The target is a bacterial 2-hydroxyglutaryl-CoA dehydratase. Its binding site combines helical surfaces, bearing both hydrophobic and charged side chains, with adjoining loops.

Target sequence: MYYLGIDIGSLSCDAVLIDEKKQILSTSVIPTGAKNHEAIERVRQEVLRASNISENQIQATVSTGYGRERVSGRLSAVTEITCHARGINALIPDAQILIDIGGQDSKAIRLDKNGRVQDFAMNDKCAAGTGRFLEAMARALQVDIEELSILDQSATELITISSMCTVFAESEVVSLIANGTAVNEIVNGLNRSISSRTIGLVKRIAPDIDGLKIAMSGGVAHNKGVVKALAKILNTEIQVPDKPDTVGALGAALIAFERCC

Starting design, a helical minibinder of 91 residues: DDFDDAEAQEALRYVQENEGEGQRIRTPEEARRLLRLMLRLARRLEREPGMTPEEAMRHQRRNSERHGRPEGVETFERMMRIVARRLAREQ

Co-folded model of the target and the binder:
């Protein structure tokens, strides 16, 4: 008996396959690309092949993310808030606040002692401070997205990236390049800008964060510069699971198990 | 299609005249690459009603002044004028 969760995000399509004991058998993270249906089929096949499981052995599939309605054969489509909360509770059971920064949106979720959603806030109206913003900035800086964490570590000056929208932030970065500002300092400024924008969401659901355990999910959590900047502003550690991209898909897989059994 | 040698040399001159501490653009080809980035930015801005290279320049100047970096936009503005001339020819 196997259960599949699929999270169709704007940048990545993620899958998690679990067994009836809720153990993770395989995961896959691939670019969503322009053709959602191709990404969904590819990510499904990757987790099935990695586990030597055929499609007819999947008892239930749950989908989440902005493309969740595009998964054929699903048991249900469930919101990102619900799936991320369920997934993080399984991985970090004592988490009380979850910060998720994805491709096009960011979320802060407050969890009770049982991992249930108490409150949430999200920003989906502007891509600034998300994975799409970081991709645009890495392209402008002519560095790989993976280098943003490394370059951050060597920065010695604190510059401010102040623009609120992606287009003006890109022009601000290009202006800094043209005037000779070091790339590592620009990267540090970018990571801090994302972090300061995210703090507003956290404060809306938890005005006082003292003593609260904070976790982070989503693809931006791979950027240790962003995680460190958030931890500094919040004055607390932030726990990131090994595969932060897959938290929503894990939650979806667990819900598939729970609703099927 | 690409910026010519005269445009690249002009851009290089602007970058070299107003160096920041970490300036890394030292050749016409490096300046041309920055011009290509700026052209791509300008074309994205044209997709927004009422947005132009001149408005991008004004926005960037106001932002730099508001945040205490008024001298930081001169090179950007001069290079953006090269891009604006290119866009005007494409009309």
């Amino acid at each position: 008996m196997y259960y599949l969760g699929i999270d169709i995000g704007s940048l990545s399509c993620d899958a998690v396959l679990i067994d009836e004991k809720k153990q993770i058998l395989s995961t896959s993270v691939i670019p969503t690309g322009a053709k959602n249906h191709e990404a969904i089929e590819r990510v499904r096949q990757e987790v099935l092949r990695a586990s030597n499981i055929s499609e007819n052995q999947i008892q239930a599939t749950v989908s989440t993310g902005y493309g969740r309605e595009r998964v054929s054969g699903r048991l249900s489509a469930v919101t990102e808030i619900t799936c991320h909360a369920r997934g993080i509770n399984a991985l970090i059971p004592d988490a009380q606040i979850l910060i998720d920064i994805g491709g096009q949106d960011s979320k802060a979720i407050r969890l009770d002692k049982n991992g249930r959603v108490q409150d949430f806030a999200m920003n989906d109206k502007c891509a600034a401070g998300t994975g799409r913003f970081l991709e645009a900035m890495a392209r402008a800086l002519q560095v790989d997205i993976e280098e943003l964490s490394i370059l951050d570590q060597s920065a010695t000056e604190l510059i401010t990236i102040s623009s609120m929208c992606t287009v003006f932030a890109e022009s601000e970065v290009v202006s800094l390049i043209a005037n000779g500002t070091a790339v590592n300092e620009i990267v540090n400024g970018l990571n801090r800008s994302i972090s300061s924008r995210t703090i507003g969401l956290v404060k809306r659901i938890a005005p006082d964060i003292d003593g609260l355990k904070i976790a982070m999910s989503g693809g931006v959590a791979h950027n240790k510069g962003v995680v460190k900047a958030l931890a500094k502003i919040l004055n607390t550690e932030i726990q990131v699971p090994d595969k932060p991209d897959t938290v929503g898909a894990l939650g979806a897989a667990l819900i598939a198990f729970e609703r099927c059994c | 299609d690409d910026f010519d040698d005269a445009e690249a040399q002009e851009a290089l001159r602007y970058v070299q005249e107003n160096e920041g501490e970490g300036q890394r653009i030292r050749t016409p080809e490096e300046a041309r690459r920055l011009l290509r980035l700026m052209l791509r930015l300008a074309r994205r801005l044209e997709r927004e009603p009422g947005m132009t290279p001149e408005e991008a320049m004004r926005h960037q100047r106001r932002n730099s002044e508001r945040h205490g970096r008024p001298e930081g936009v001169e090179t950007f503005e001069r290079m953006m004028r090269i891009v604006a001339r290119r866009l005007a020819r494409e009309q």

Initially, binder helices 2, 3 and 4 gather around the target helix running from Val167 to Asn179, and the loop after helix 1 reaches target Gly180. Below, residues numbered above 100 always belong to the target and the rest to the binder. Every structure and effect is a computed prediction, with no laboratory measurement behind it. Each round is compared with the parent sequence, the best design up to that point.

The first round puts aspartate in place of Asn18 and asparagine in place of Phe76, and is predicted to diminish binding sharply. In the parent, Asn18 hydrogen-bonds to target Asn179, while Phe76, on helix 4, rests against Val174 and Ser175. The variant cannot be placed reliably. Losing a hydrogen-bond donor or an aromatic surface could each matter, and the pair is discarded.

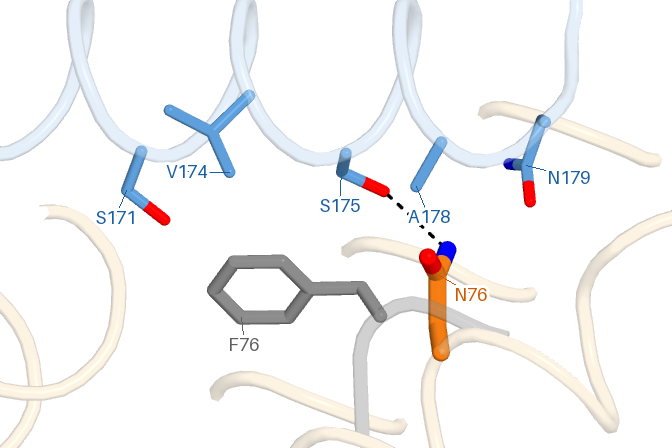
Asparagine in place of Phe76 near Val174 and Ser175, with the old side chain gray, the new one orange and target residues blue. Here and below, any dashes link polar atoms that lie close in one sampled model; the text goes by what most predictions agree on, which may be fewer bonds.

Valine in place of Leu45, on helix 2, is predicted to diminish binding. Leucine meets target Val167, which the shorter valine may fail to reach, although the variant's position is too uncertain to tell. Leu45 stays.

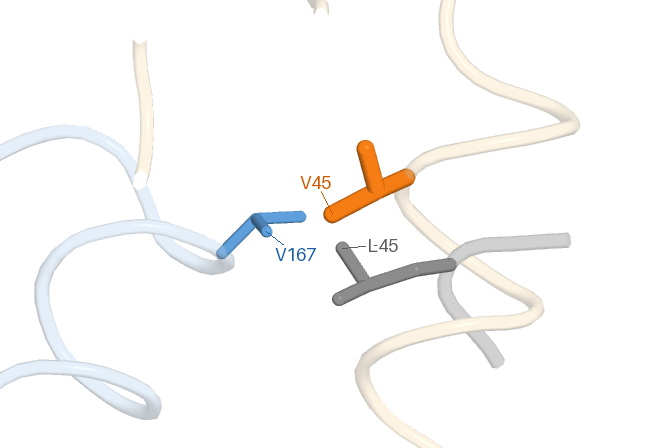
Valine in place of Leu45, with target Val167.

With methionine in place of Thr75, predicted binding diminishes. This helix 4 threonine sits against target Ala178, where a longer side chain may be hard to accommodate. No dependable model of the complex emerges, and the parent is retained.

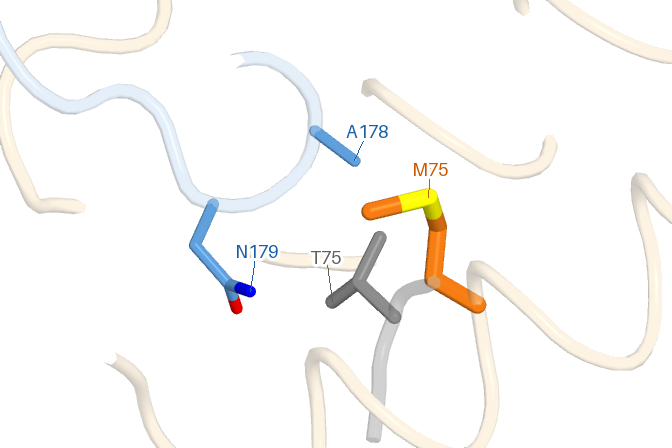
Methionine in place of Thr75, with target Ala178 and Asn179.

Lysine in place of Glu21 leaves predicted binding essentially unchanged. Either loop residue only grazes target Gly180, which probably explains the tolerance of a charge reversal. The substitution is not adopted.

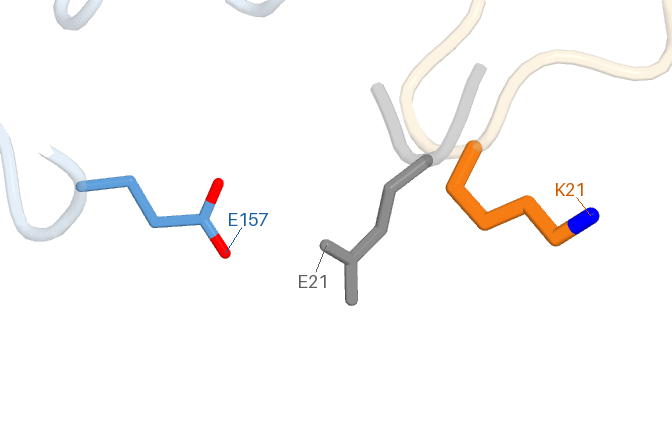
Lysine in place of Glu21, with target Glu157.

Asparagine in place of His67, on helix 3, is predicted to boost binding. Histidine touches and hydrogen-bonds to target Ser162, whereas asparagine lies against Ile159 and Thr160 and bonds to the Thr160 backbone. A compact amide plausibly suits this loop's exposed backbone. Elsewhere, binder Arg69 gains a hydrogen bond to Thr181. The variant becomes the parent sequence.

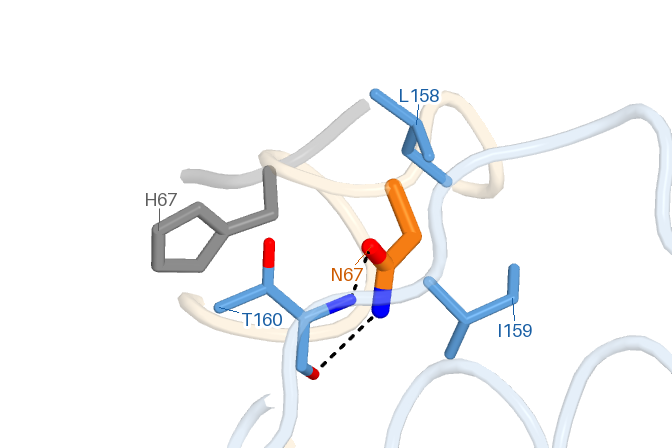
Asparagine in place of His67 beside target Ile159 and Thr160, with the old binder laid onto the new pose.

Leucine in place of Gly22, together with glutamine in place of Arg44, is predicted to diminish binding greatly. Gly22 skims the target loop from Gly180 to Ala182, while Arg44, on helix 2, contacts Val167 and forms a salt bridge with Glu170. Glutamine cannot supply that charge, and leucine may strain the binder loop, but the variant's placement is unreliable and the causes are inseparable. Both are dropped.

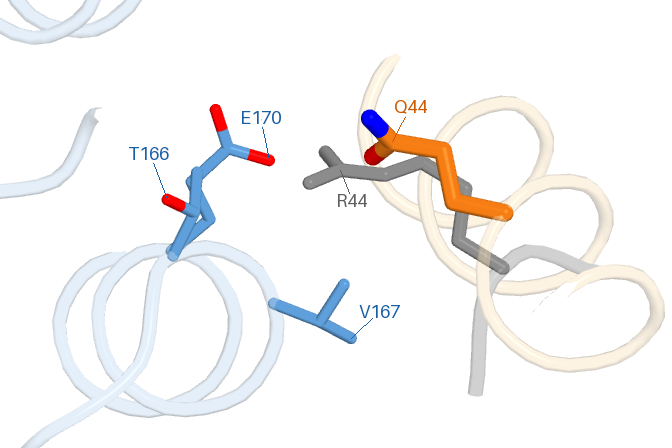
Glutamine in place of Arg44, with target Val167 and Glu170.

Predicted binding holds steady with leucine in place of Val15, on helix 1. Leucine makes fuller contact with target Ala178, but contacts elsewhere are rearranged, with binder Met51, Ala56 and His59 each losing one. These changes may cancel, and Val15 remains.

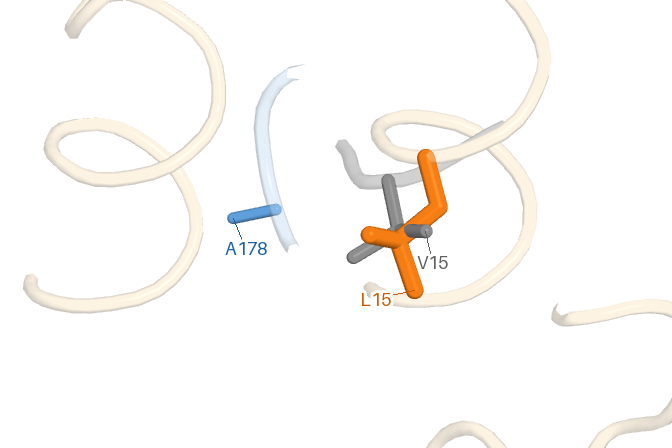
Leucine in place of Val15, with target Ala178.

Glutamine in place of Asn18 makes little difference to predicted binding. The longer amide settles against target Asn179, which asparagine only brushes in this parent, but binder Leu37 and His59 lose contacts, perhaps offsetting the gain. The parent stands.

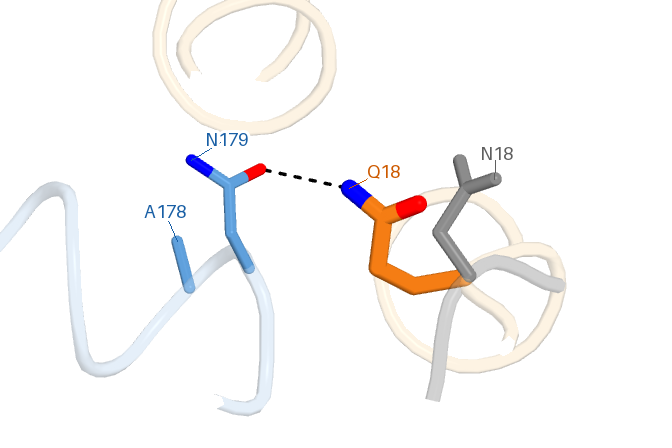
Glutamine in place of Asn18, with target Ala178 and Asn179.

Glutamine in place of Phe76 is predicted to diminish binding. It keeps the contact with target Val174 but loses Ser175. A broad, nonpolar ring seems to cover this surface better than an amide, a reading consistent with the first round. Phenylalanine is kept.

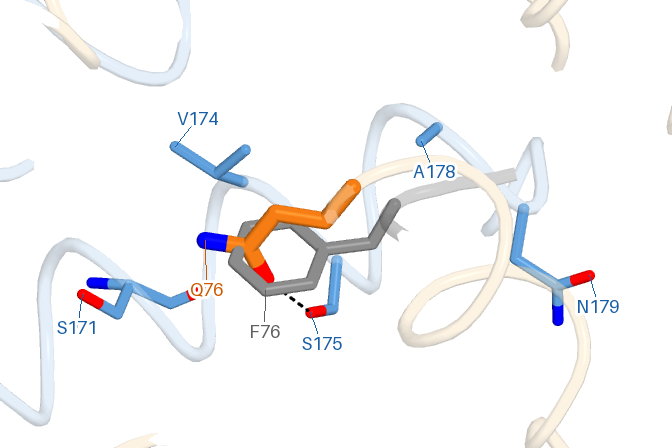
Glutamine in place of Phe76, with target Ser171, Val174 and Ser175.

Aspartate in place of Gly22 and asparagine in place of Arg24 together diminish predicted binding. Aspartate scarcely reaches target Gly180. Asn24 trades arginine's packing on Val183 for hydrogen bonds to the backbone of Ile177 and Thr181, while neighboring Gln23 loses its packing on Gly180. The new bonds apparently do not compensate, and neither substitution is carried forward.

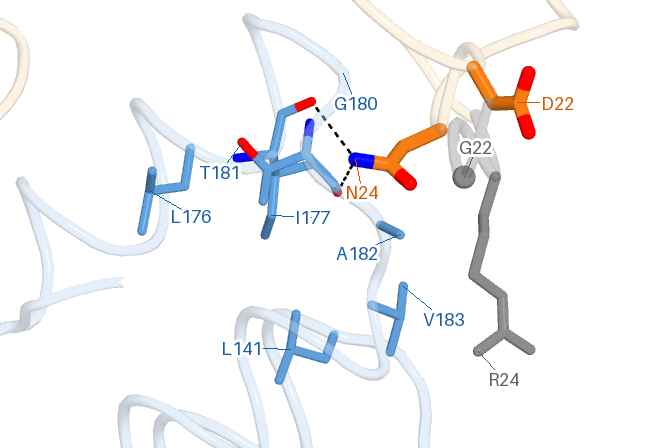
Asparagine in place of Arg24 and aspartate in place of Gly22, with target Ile177, Gly180, Thr181 and Val183.

A boost in binding is predicted for tryptophan in place of Asn63, on helix 3. Like asparagine, it hydrogen-bonds to target Glu172 and the Thr160 backbone, but its packing extends beyond Glu172 to Ser175 and Leu176. The indole probably helps by burying more surface while preserving polar contacts. This design is the new parent sequence.

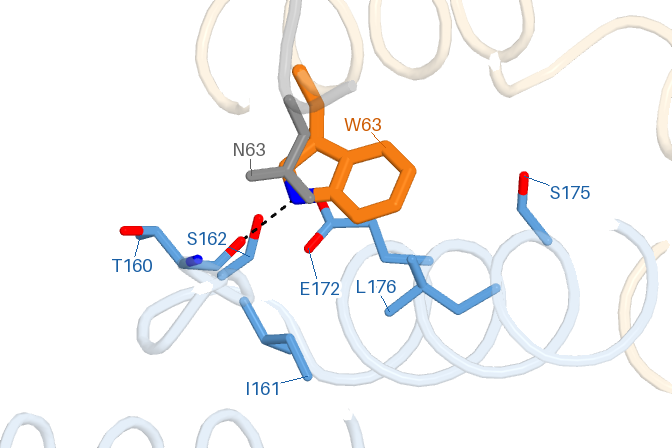
Tryptophan in place of Asn63, with target Thr160, Glu172, Ser175 and Leu176.

Aspartate in place of Asn18, now with histidine in place of Met38, is predicted to diminish binding severely. Asn18 hydrogen-bonds to the side chain and backbone of target Asn179, whereas aspartate makes only marginal contact, and nearby Gln23 and Arg24 also lose bonds. On helix 2, histidine still meets Val174, but brings polar atoms to a hydrophobic partner. Either change could be responsible, and both are rejected.

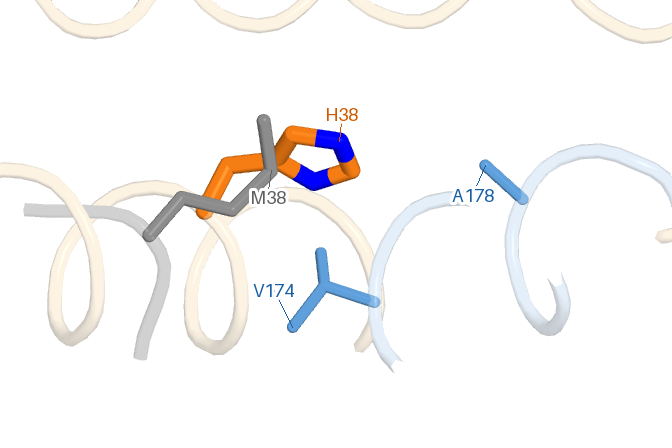
Histidine in place of Met38, with target Val174 and Ala178.

Tyrosine in place of Arg33 and phenylalanine in place of Leu41, both on helix 2, are predicted to boost binding. Arginine hydrogen-bonds to target Gln142 and the Arg139 backbone, whereas tyrosine bonds to the Ala136 backbone and lies across Arg139 and Ala140. Position 41 shifts from Glu170 and Val174 to Val167, Phe168 and Ser171. Phenylalanine may suit this largely hydrophobic patch, and tyrosine may ease repulsion near Arg139, though their contributions are not separated. Both enter the parent sequence.

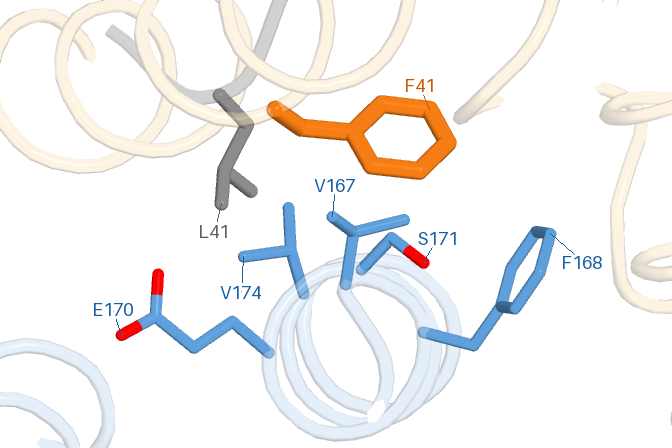
Phenylalanine in place of Leu41, with target Val167, Phe168 and Ser171.

Predicted binding diminishes with leucine in place of Val15 and glutamate in place of Asn67. Position 15 still contacts target Ala178, and glutamate preserves asparagine's interactions with Ile159 and Thr160, so the contacts do not explain the decline. Leucine's neutrality in an earlier parent casts suspicion on glutamate without settling the matter. Neither is kept.

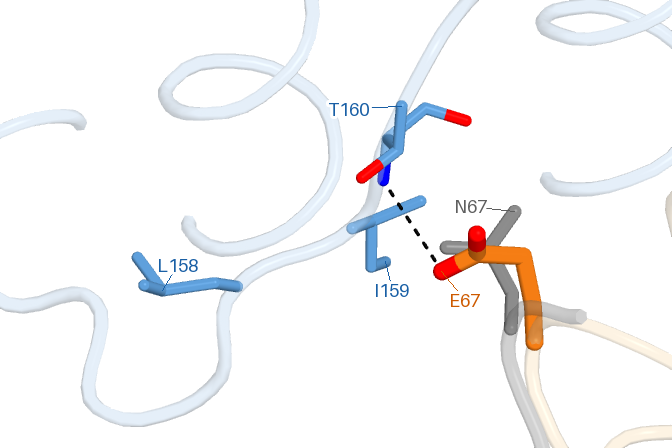
Glutamate in place of Asn67, with target Leu158, Ile159 and Thr160.

Serine in place of Asn67 is predicted to diminish binding. It loses the packing on target Ile159 and the hydrogen bond to the Thr160 backbone, leaving only a glancing contact. Serine is probably too short, and asparagine stays.

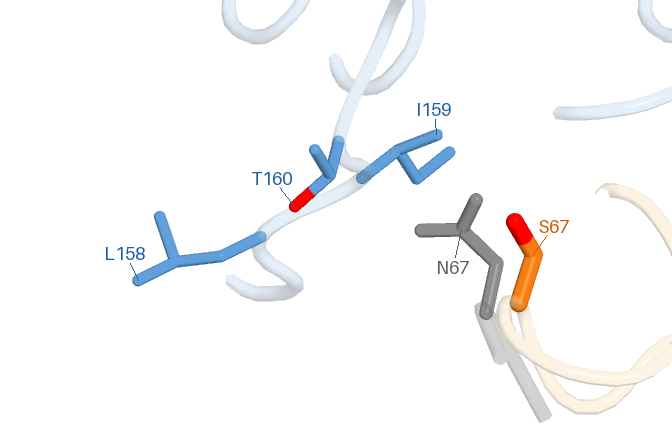
Serine in place of Asn67, with target Ile159 and Thr160.

Methionine in place of Gln60, combined with alanine in place of Gly72, is predicted to diminish binding markedly. On helix 3, methionine still touches target Ser171 but loses glutamine's hydrogen bonds to its side chain and backbone. On helix 4, the backbone bond from Gly72 to Ser175 disappears, possibly because alanine's methyl group prevents a close approach. Both losses may contribute, and the parent is retained.

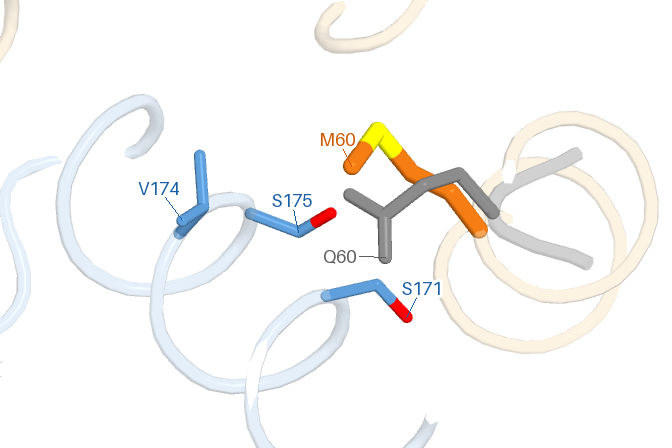
Methionine in place of Gln60 near target Ser171, with the old binder laid onto the new pose.

The best design therefore carries Tyr33, Phe41, Trp63 and Asn67. Its interface is modelled with confidence, and its predicted binding far exceeds that of the starting design.

Final sequence: DDFDDAEAQEALRYVQENEGEGQRIRTPEEARYLLRLMLRFARRLEREPGMTPEEAMRHQRRWSERNGRPEGVETFERMMRIVARRLAREQ

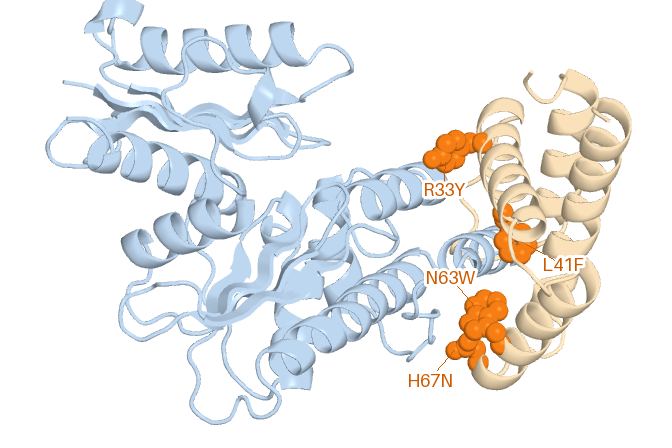
The final complex, with the target pale blue, the binder pale orange and side chains that differ from the start as orange spheres.

Against this target, the predictions favor aromatic coverage of the helical surfaces. Binder Trp63 reaches target Glu172 and Leu176, and Phe76 covers Val174 and Ser175. Tyr33 over Arg139 and Ala140 and Phe41 against Val167 and Phe168 are supported as a pair. Around these rings, the models favor neutral amides: Asn67 at the Thr160 backbone and, on evidence from paired substitutions, Gln60 at Ser171 and Asn18 near Asn179. Arg44 supplies a positive charge opposite Glu170.

The predictions argue against an amide at position 76, shortening Leu45 or Asn67, and methionine at position 75. More tentatively, since these changes never appear alone, they discourage acidic residues at positions 18 and 67, histidine at 38, and replacement of Arg24 or of the glycines at 22 and 72, where the binder backbone approaches the target.